# Nanobody variants against the ribosomal processing cysteine protease Prp

The target was the ribosomal processing cysteine protease Prp from Bacillota.

Target sequence: MTSVQFISFAGRLIGFEAWDHTGYAPAGKDIVCAGVSTLVQTTVLGLEKLIGIKVTVNQEKKTGHFYCRIASNTEEEKQVQADFVLHLTYLGLQQIATEYKDYVRVSIKEVEKNEV

Starting nanobody, numbered sequentially along the chain: QVQLVETGGGLVQPGGSLRLSCTASGFTFSTSGMNWVRQAPGKGLEWLSGISGYLGLTYYADSVKGRFTISRDNAKNTLYLQMNSLQPDDTAVYFCAKVGPVDYDEDFFSNTSIWGQGTQVTVSS

Modelled complex:
């Protein structure tokens, strides 16, 4: 089962983290994995190429790990645009999770900066 | 000109309930993340709950999870906080807030936010 956790700050989406494999079918035949991978990769392209935001991206194919987060010094207009794109990705992944509920789970974590 | 107005505060007995309202104007409410915060007497600001724009995704501080419910009515430009099982420690001024530019290296209260005047909630026998 692939887990995708969106990262929220003050009601604005700022990124996501994904881990594990869907386990729907063998590598090269897993349409659920292909759908999730396309959505998350297209999201990074939209953030970088359409909006022009600097993003932090980490990926480990062995674990199915994928991490994406917009830069903390991003100007507000681009943060608003990123919030829209990330909501679109959330919506698409939720549709996949609804159809393939044993293979994809979507969640959200509110992140406050550590108060220390 | 952004304006936020909180209403619905008052005096309530322990175990009681209140519903706070926040009427918003001067910005696109339906696409904006909104938050509730409070300040107890002699204490700092405490973030309580948030709700996203677009899809209305909700978040809660552990101190209020299960007792408080955030919601919004985009047609009325109104944010709500339903507060149940109120205790004396919930006594505070409650504010709604629209966050401005977000710096994730800063806490919620260090970001440039727009606040209402607040509404007093007093929980007392």
């Amino acid at each position: 089962m692939t887990s995708v956790q969106f990262i929220s700050f003050a009601g604005r989406l700022i990124g996501f983290e994904a881990w594990d494999h869907t386990g729907y079918a063998p590598a090269g035949k897993d349409i659920v994995c292909a759908g999730v991978s396309t959505l998350v990769q297209t999201t990074v392209l939209g953030l970088e190429k359409l909006i022009g935001i600097k993003v932090t991206v980490n990926q480990e194919k062995k674990t199915g790990h994928f991490y994406c987060r917009i830069a903390s010094n991003t100007e507000e207009e681009k943060q608003v645009q990123a919030d829209f794109v990330l909501h679109l990705t959330y919506l698409g992944l939720q549709q996949i999770a609804t159809e393939y509920k044993d293979y994809v789970r979507v969640s959200i974590k509110e992140v406050e900066k550590n108060e220390v | 000109q952004v304006q936020l107005v909180e209403t619905g505060g008052g005096l309530v007995q322990p175990g009681g309930s209140l519903r706070l309202s926040c009427t918003a104007s001067g910005f696109t409410f339906s696409t904006s993340g909104m938050n509730w915060v409070r300040q107890a007497p002699g204490k700092g600001l405490e973030w309580l709950s948030g709700i996203s724009g677009y899809l209305g995704l909700t978040y809660y501080a552990d101190s209020v999870k299960g007792r408080f419910t955030i919601s919004r009515d985009n047609a009325k430009n109104t944010l709500y906080l339903q507060m149940n099982s109120l205790q004396p420690d919930d006594t505070a001024v409650y504010f709604c807030a629209k966050v401005g530019p977000v710096d994730y290296d800063e806490d919620f209260f260090s970001n440039t936010s727009i606040w209402g005047q607040g509404t007093q909630v007093t929980v007392s026998s």

All structures and effects on binding were predicted by computation rather than measured.

## Candidate 1: Y59P and F108L

Benchmarked against the starting design, the Y59P/F108L variant ranked lower for predicted binding. Binder Y59 in CDR2 had hydrogen-bonded to target S8 and rested against I108 and E110, while binder F108 in CDR3 had covered target A10. The variant could not be placed reliably. Proline lacks tyrosine's aromatic ring and hydroxyl, a plausible cost, but either swap could have been responsible.

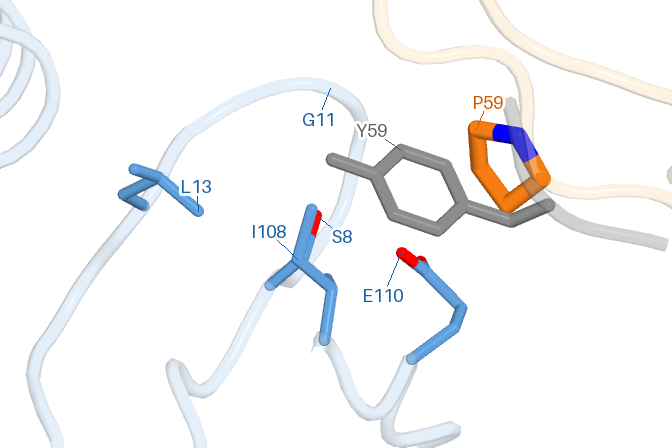
Y59P, with the old side chain in gray, the new in orange, and target residues including S8, I108 and E110 in blue. These views use one predicted model apiece and draw its polar contacts as dashes; the description keeps to bonds found in a majority of the models.

## Candidate 2: D103Y and D105N

Built from the starting design, the D103Y/D105N variant was predicted to be the weaker binder. In CDR3, D103 had only grazed target S72, whereas binder D105 had hydrogen-bonded to it. Both swaps removed a negative charge, but without a dependable model of the complex, the cause remained unclear.

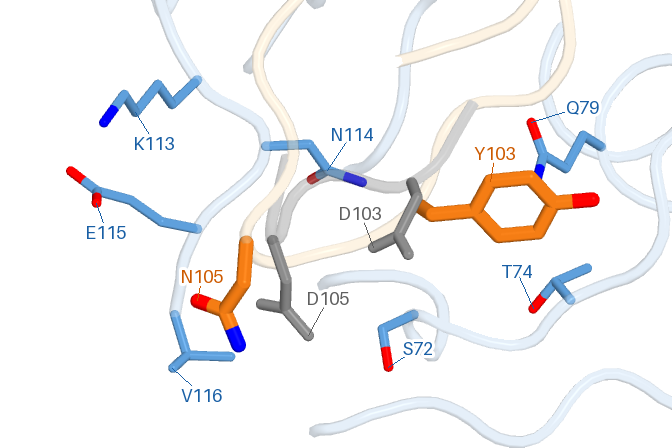
D103Y and D105N, with target residues including S72, T74 and K113.

## Candidate 3: L55Y and P101L

The L55Y/P101L variant showed greatly reduced predicted binding relative to the start. L55 in CDR2 had lain against target helix residues H87 and Y90, and P101 in CDR3 against target E76. No trustworthy pose emerged. Tyrosine may have crowded the helix, or losing proline may have loosened CDR3.

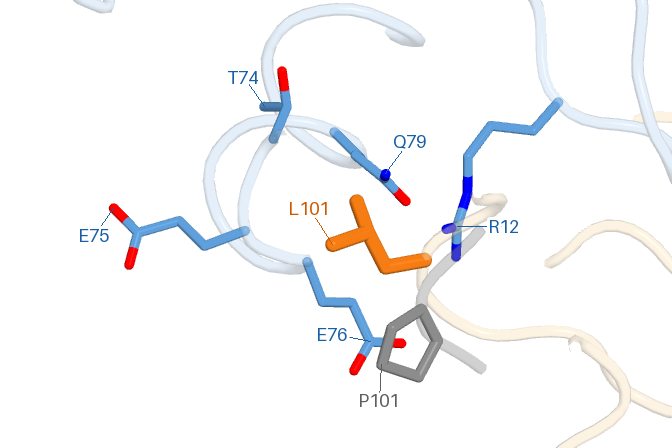
P101L laid onto the earlier design's pose, with target residues including R12, E76 and Q79.

## Candidate 4: L55V and Y104F

The L55V/Y104F variant was predicted to engage the target less strongly than the start did. Y104 in CDR3 had nestled among target F9, I14 and R69 through S72. Phenylalanine dropped its hydroxyl, while valine shortened the CDR2 side chain facing the target helix. The new pose was uncertain, and neither swap could be singled out.

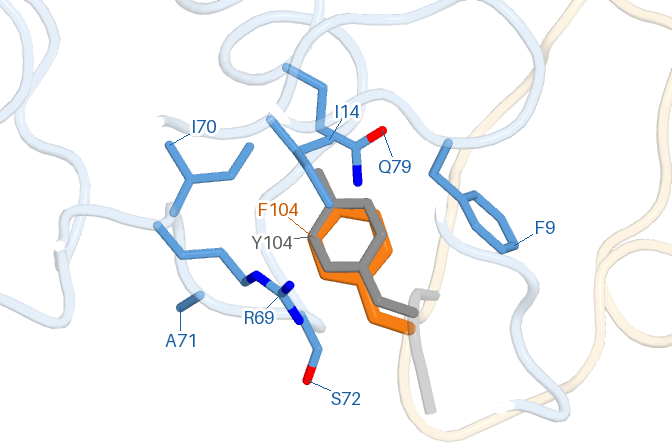
Y104F, with target residues including F9, I14, I70 and S72.

## Candidate 5: D105Y

Compared with the running best, still the starting design, the D105Y variant ranked lower for predicted binding. Its contacts could not be assigned reliably. A bulky, neutral ring may have been a poor substitute for the small CDR3 carboxylate that had hydrogen-bonded to target S72.

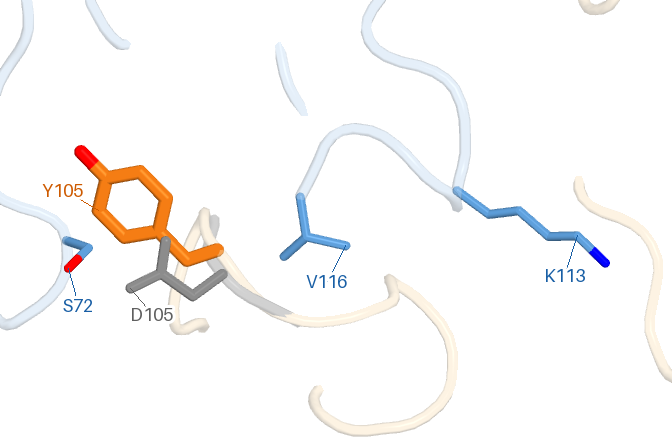
D105Y, with target S72, K113 and V116.

## Candidate 6: V99L and V102I

The V99L/V102I variant, built from the start, was the stronger predicted binder and became the running best. In CDR3, L99 kept its contact with target A10, and binder I102 kept both its contact with target F9 and its backbone hydrogen bond to Q79. Both now also reached target R12, suggesting that slightly larger aliphatic side chains filled spare room, though their contributions were not separated. Elsewhere, binder F108 gained contact with target F9, and binder Y59 lost its hydrogen bond to target S8.

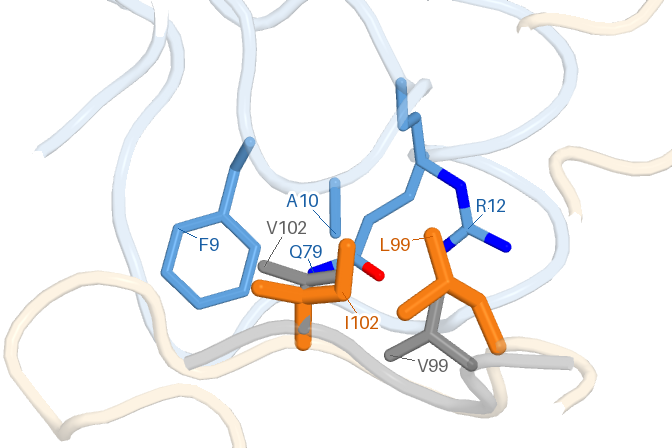
V99L and V102I, with target F9, A10, R12 and Q79.

## Candidate 7: L57F and D107G

The L57F/D107G variant showed improved predicted binding, and both swaps were carried forward. In CDR2, F57 retained leucine's contacts with target Y90 and I108 and added H87. In CDR3, D107 had leaned on target N114, whereas glycine only brushed target F9 and K113. Binder L55 also gained target L91, while framework W47 lost target E110. Fuller packing along the helix or a more flexible, less acidic CDR3 could have explained the gain.

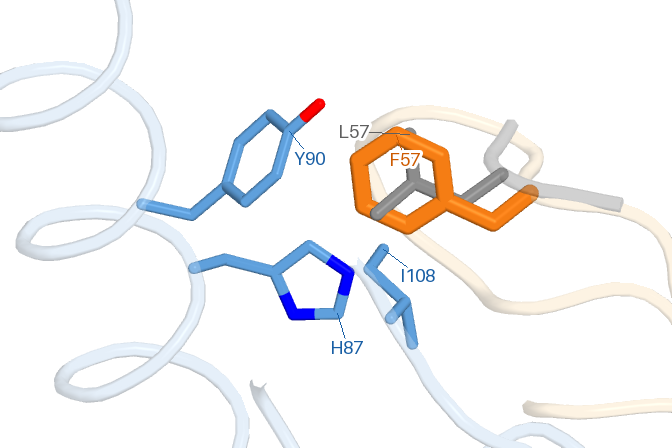
L57F, with target H87, Y90 and I108.

## Candidate 8: F108Y

The F108Y variant was predicted to engage the target far less strongly than the running best did. This CDR3 ring stayed against target F9 and A10, traded K113 for E112, and formed hydrogen bonds to target E110 and the V111 backbone. These contacts did not explain the large drop, although stripping water from a hydroxyl can cost more than its new bonds return.

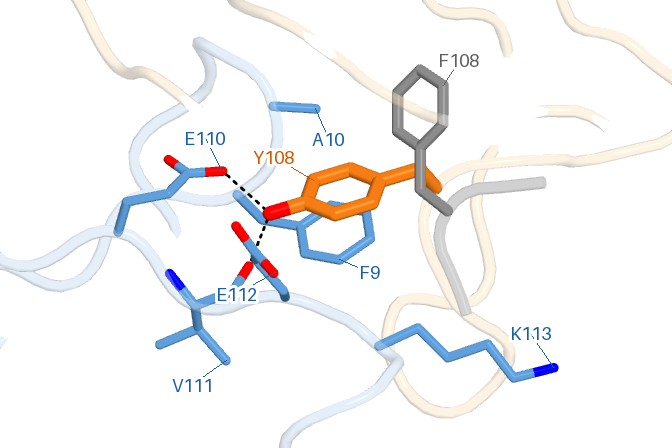
F108Y, with target F9, A10 and E110 through K113.

## Candidate 9: G33A

Benchmarked against the running best, the G33A variant ranked higher for predicted binding and replaced it. G33 in CDR1 had scarcely reached target A10 and G11, whereas alanine sat against target G11 and R12. Its methyl group probably filled a small gap there. Hydrogen bonds appeared between binder Y54 and the target V80 backbone, and between the binder L99 backbone and target R12, while the one linking the binder G53 backbone to target H87 disappeared.

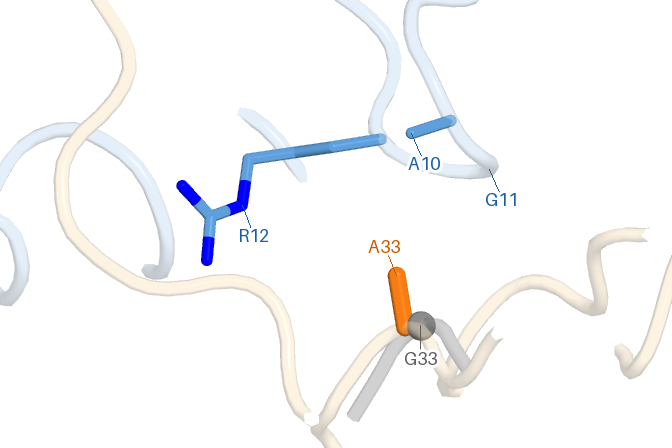
G33A, with target A10, G11 and R12.

## Candidate 10: G100R and Y104N

Derived from the running best, the G100R/Y104N variant was by far the weaker predicted binder. In CDR3, the G100 backbone had hydrogen-bonded to target R12, and arginine instead formed a salt bridge with target E76. Binder Y104 had contacted target F9, I14, I70 and S72 and hydrogen-bonded to the I70 backbone, but asparagine held no lasting contact. The pose shifted, bringing binder K98 near the similarly positive target R12. The salt bridge apparently could not offset the combined disruption.

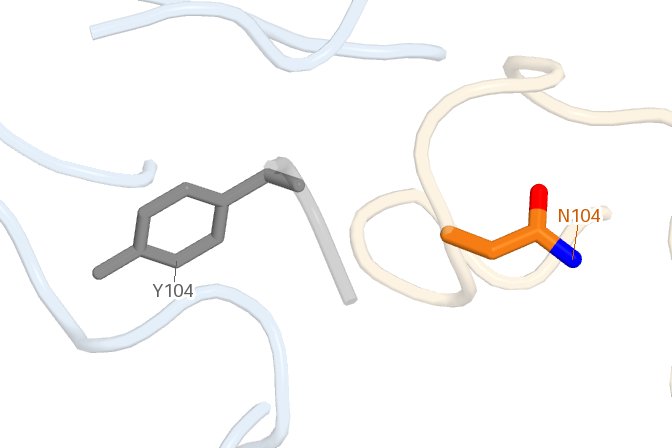
Y104N, with the old binder laid onto the new pose and no target residue close enough to draw.

## Candidate 11: G53E

The G53E variant showed sharply reduced predicted binding. G53 in CDR2 had only skimmed target G11 and H87. Glutamate formed a salt bridge with target R12 but also approached the negative target D83, and binder Y54 lost its hydrogen bond to target V80. Repulsion, or the loss of glycine's compactness and backbone freedom, may have outweighed the attraction.

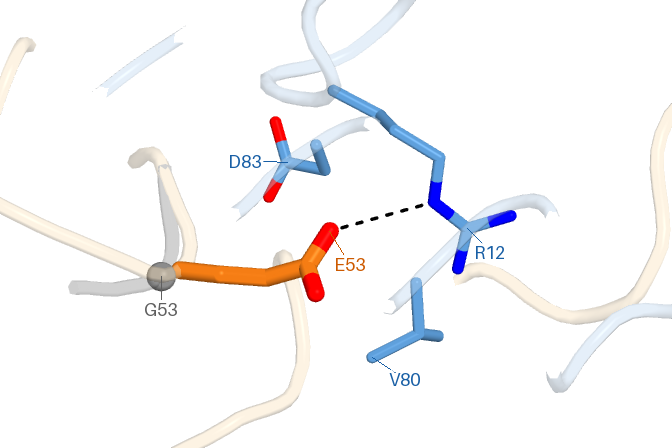
G53E, with target R12, V80 and D83.

## Candidate 12: N35W

As modelled, the N35W variant engaged the target much less strongly than the running best did. Like asparagine at this CDR1 position, tryptophan touched target A10 and hydrogen-bonded to its backbone. Binder G53 and Y59 even regained hydrogen bonds to the target. The contacts left the result unexplained, though the large indole may have strained the binder's own packing.

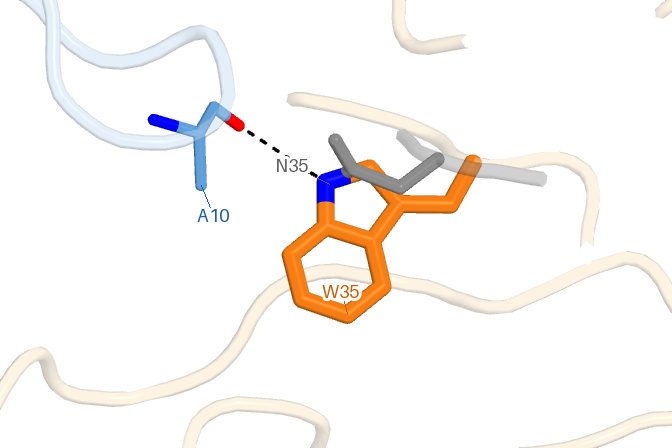
N35W, with target A10.

## Candidate 13: Y54F and F57I

Set against the running best, the Y54F/F57I variant ranked higher for predicted binding, and both CDR2 swaps were kept. Binder F54 replaced tyrosine's hydrogen bond to target V80 with a packing contact, stayed against D83 and F84, and released H87. Binder I57 also released target H87 while keeping Y90 and I108. The trimmer nonpolar pair may have fitted the helix better, but neither swap was tested alone.

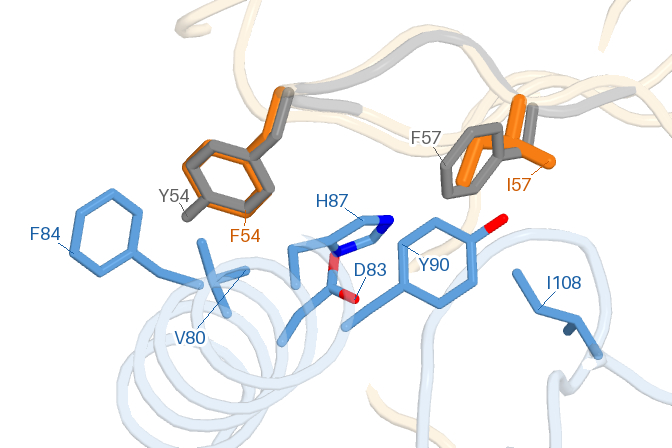
Y54F and F57I, with target V80, D83, F84, H87, Y90 and I108.

## Candidate 14: F54Y and G100N

The F54Y/G100N variant, built from the running best, was predicted to be a much weaker binder. In CDR2, the restored tyrosine touched target F84 and H87 but left V80 and D83. In CDR3, N100 hydrogen-bonded to target R12 and E76, where glycine had bound R12 through its backbone. Neighboring binder L99 lost its hold on target R12, and binder K98 again approached that positive charge. Because tyrosine had been tolerated earlier, suspicion fell on G100N, though it was not isolated.

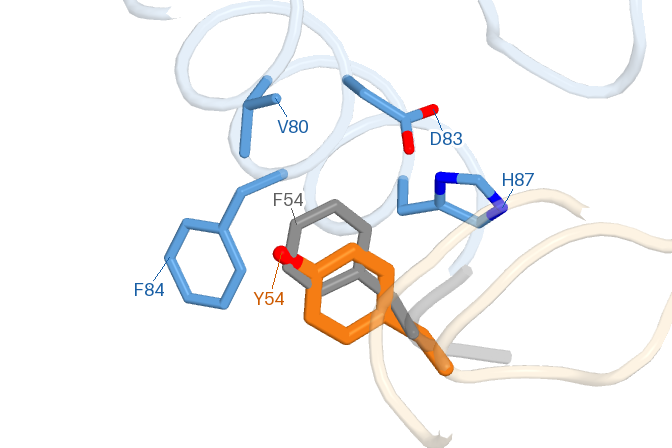
F54Y, with target V80, D83, F84 and H87.

## Candidate 15: G53H and P101R

The G53H/P101R variant showed greatly reduced predicted binding. In CDR2, histidine exchanged glycine's faint contacts for equally marginal ones with target V80 and D83, and binder F54 lost target V80. In CDR3, arginine kept proline's contact with target E76 and added hydrogen bonds to the target backbone at S72 and T74. Replacing glycine or proline may have disturbed loop shape more than those bonds could repay.

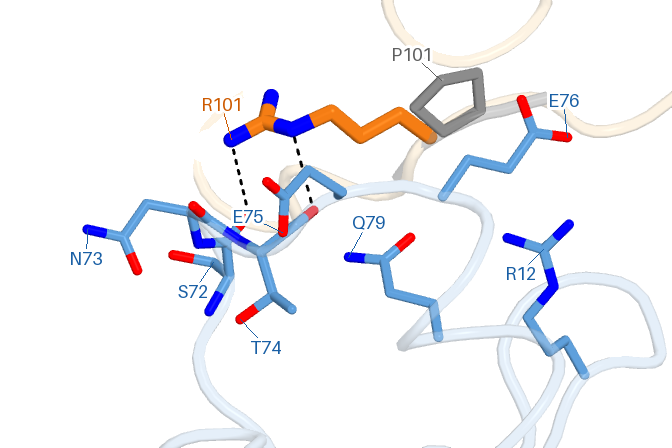
P101R, with target residues including S72, T74 and E76.

## The overall best design

Candidate 13 was the overall best and ranked far above the start for predicted binding. Relative to the start, it carried G33A, Y54F, L57I, V99L, V102I and D107G, and its interface was modelled with confidence.

Final sequence: QVQLVETGGGLVQPGGSLRLSCTASGFTFSTSAMNWVRQAPGKGLEWLSGISGFLGITYYADSVKGRFTISRDNAKNTLYLQMNSLQPDDTAVYFCAKLGPIDYDEGFFSNTSIWGQGTQVTVSS

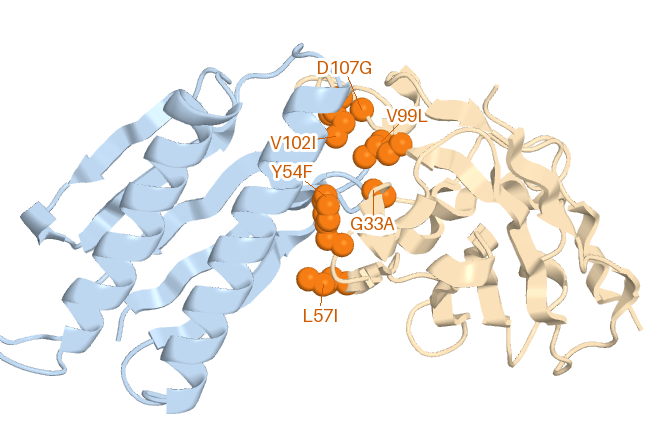
The final complex, with the target in pale blue, the binder in pale orange, and side chains differing from the start as orange spheres.

## What this target wants from a binder

Around target F9 through R12, the predictions favored modest nonpolar growth in the binder: alanine at 33, and leucine at 99 paired with isoleucine at 102. These sat alongside binder N35 and F108 on target A10, and backbone hydrogen bonds from binder L99 and G100 to target R12. Binder Y104 supplied a broad aromatic contact with target F9, I14 and R69 through S72.

Along the target helix from V80 to L91 and nearby I108, the predictions favored a hydrophobic CDR2 with F54, L55 and I57, while binder Y59 spanned target S8, I108 and E110. Glycine at binder position 107 was carried along without being tested separately.

The predictions disfavored binder tryptophan at 35, glutamate at 53, and tyrosine at 105 or 108. Every candidate replacing binder G100, P101 or Y104 also fell back, although always with another swap present. New salt bridges and hydrogen bonds were unreliable guides, and the predictions generally favored close nonpolar fit with binder G53, G100 and P101 left in place.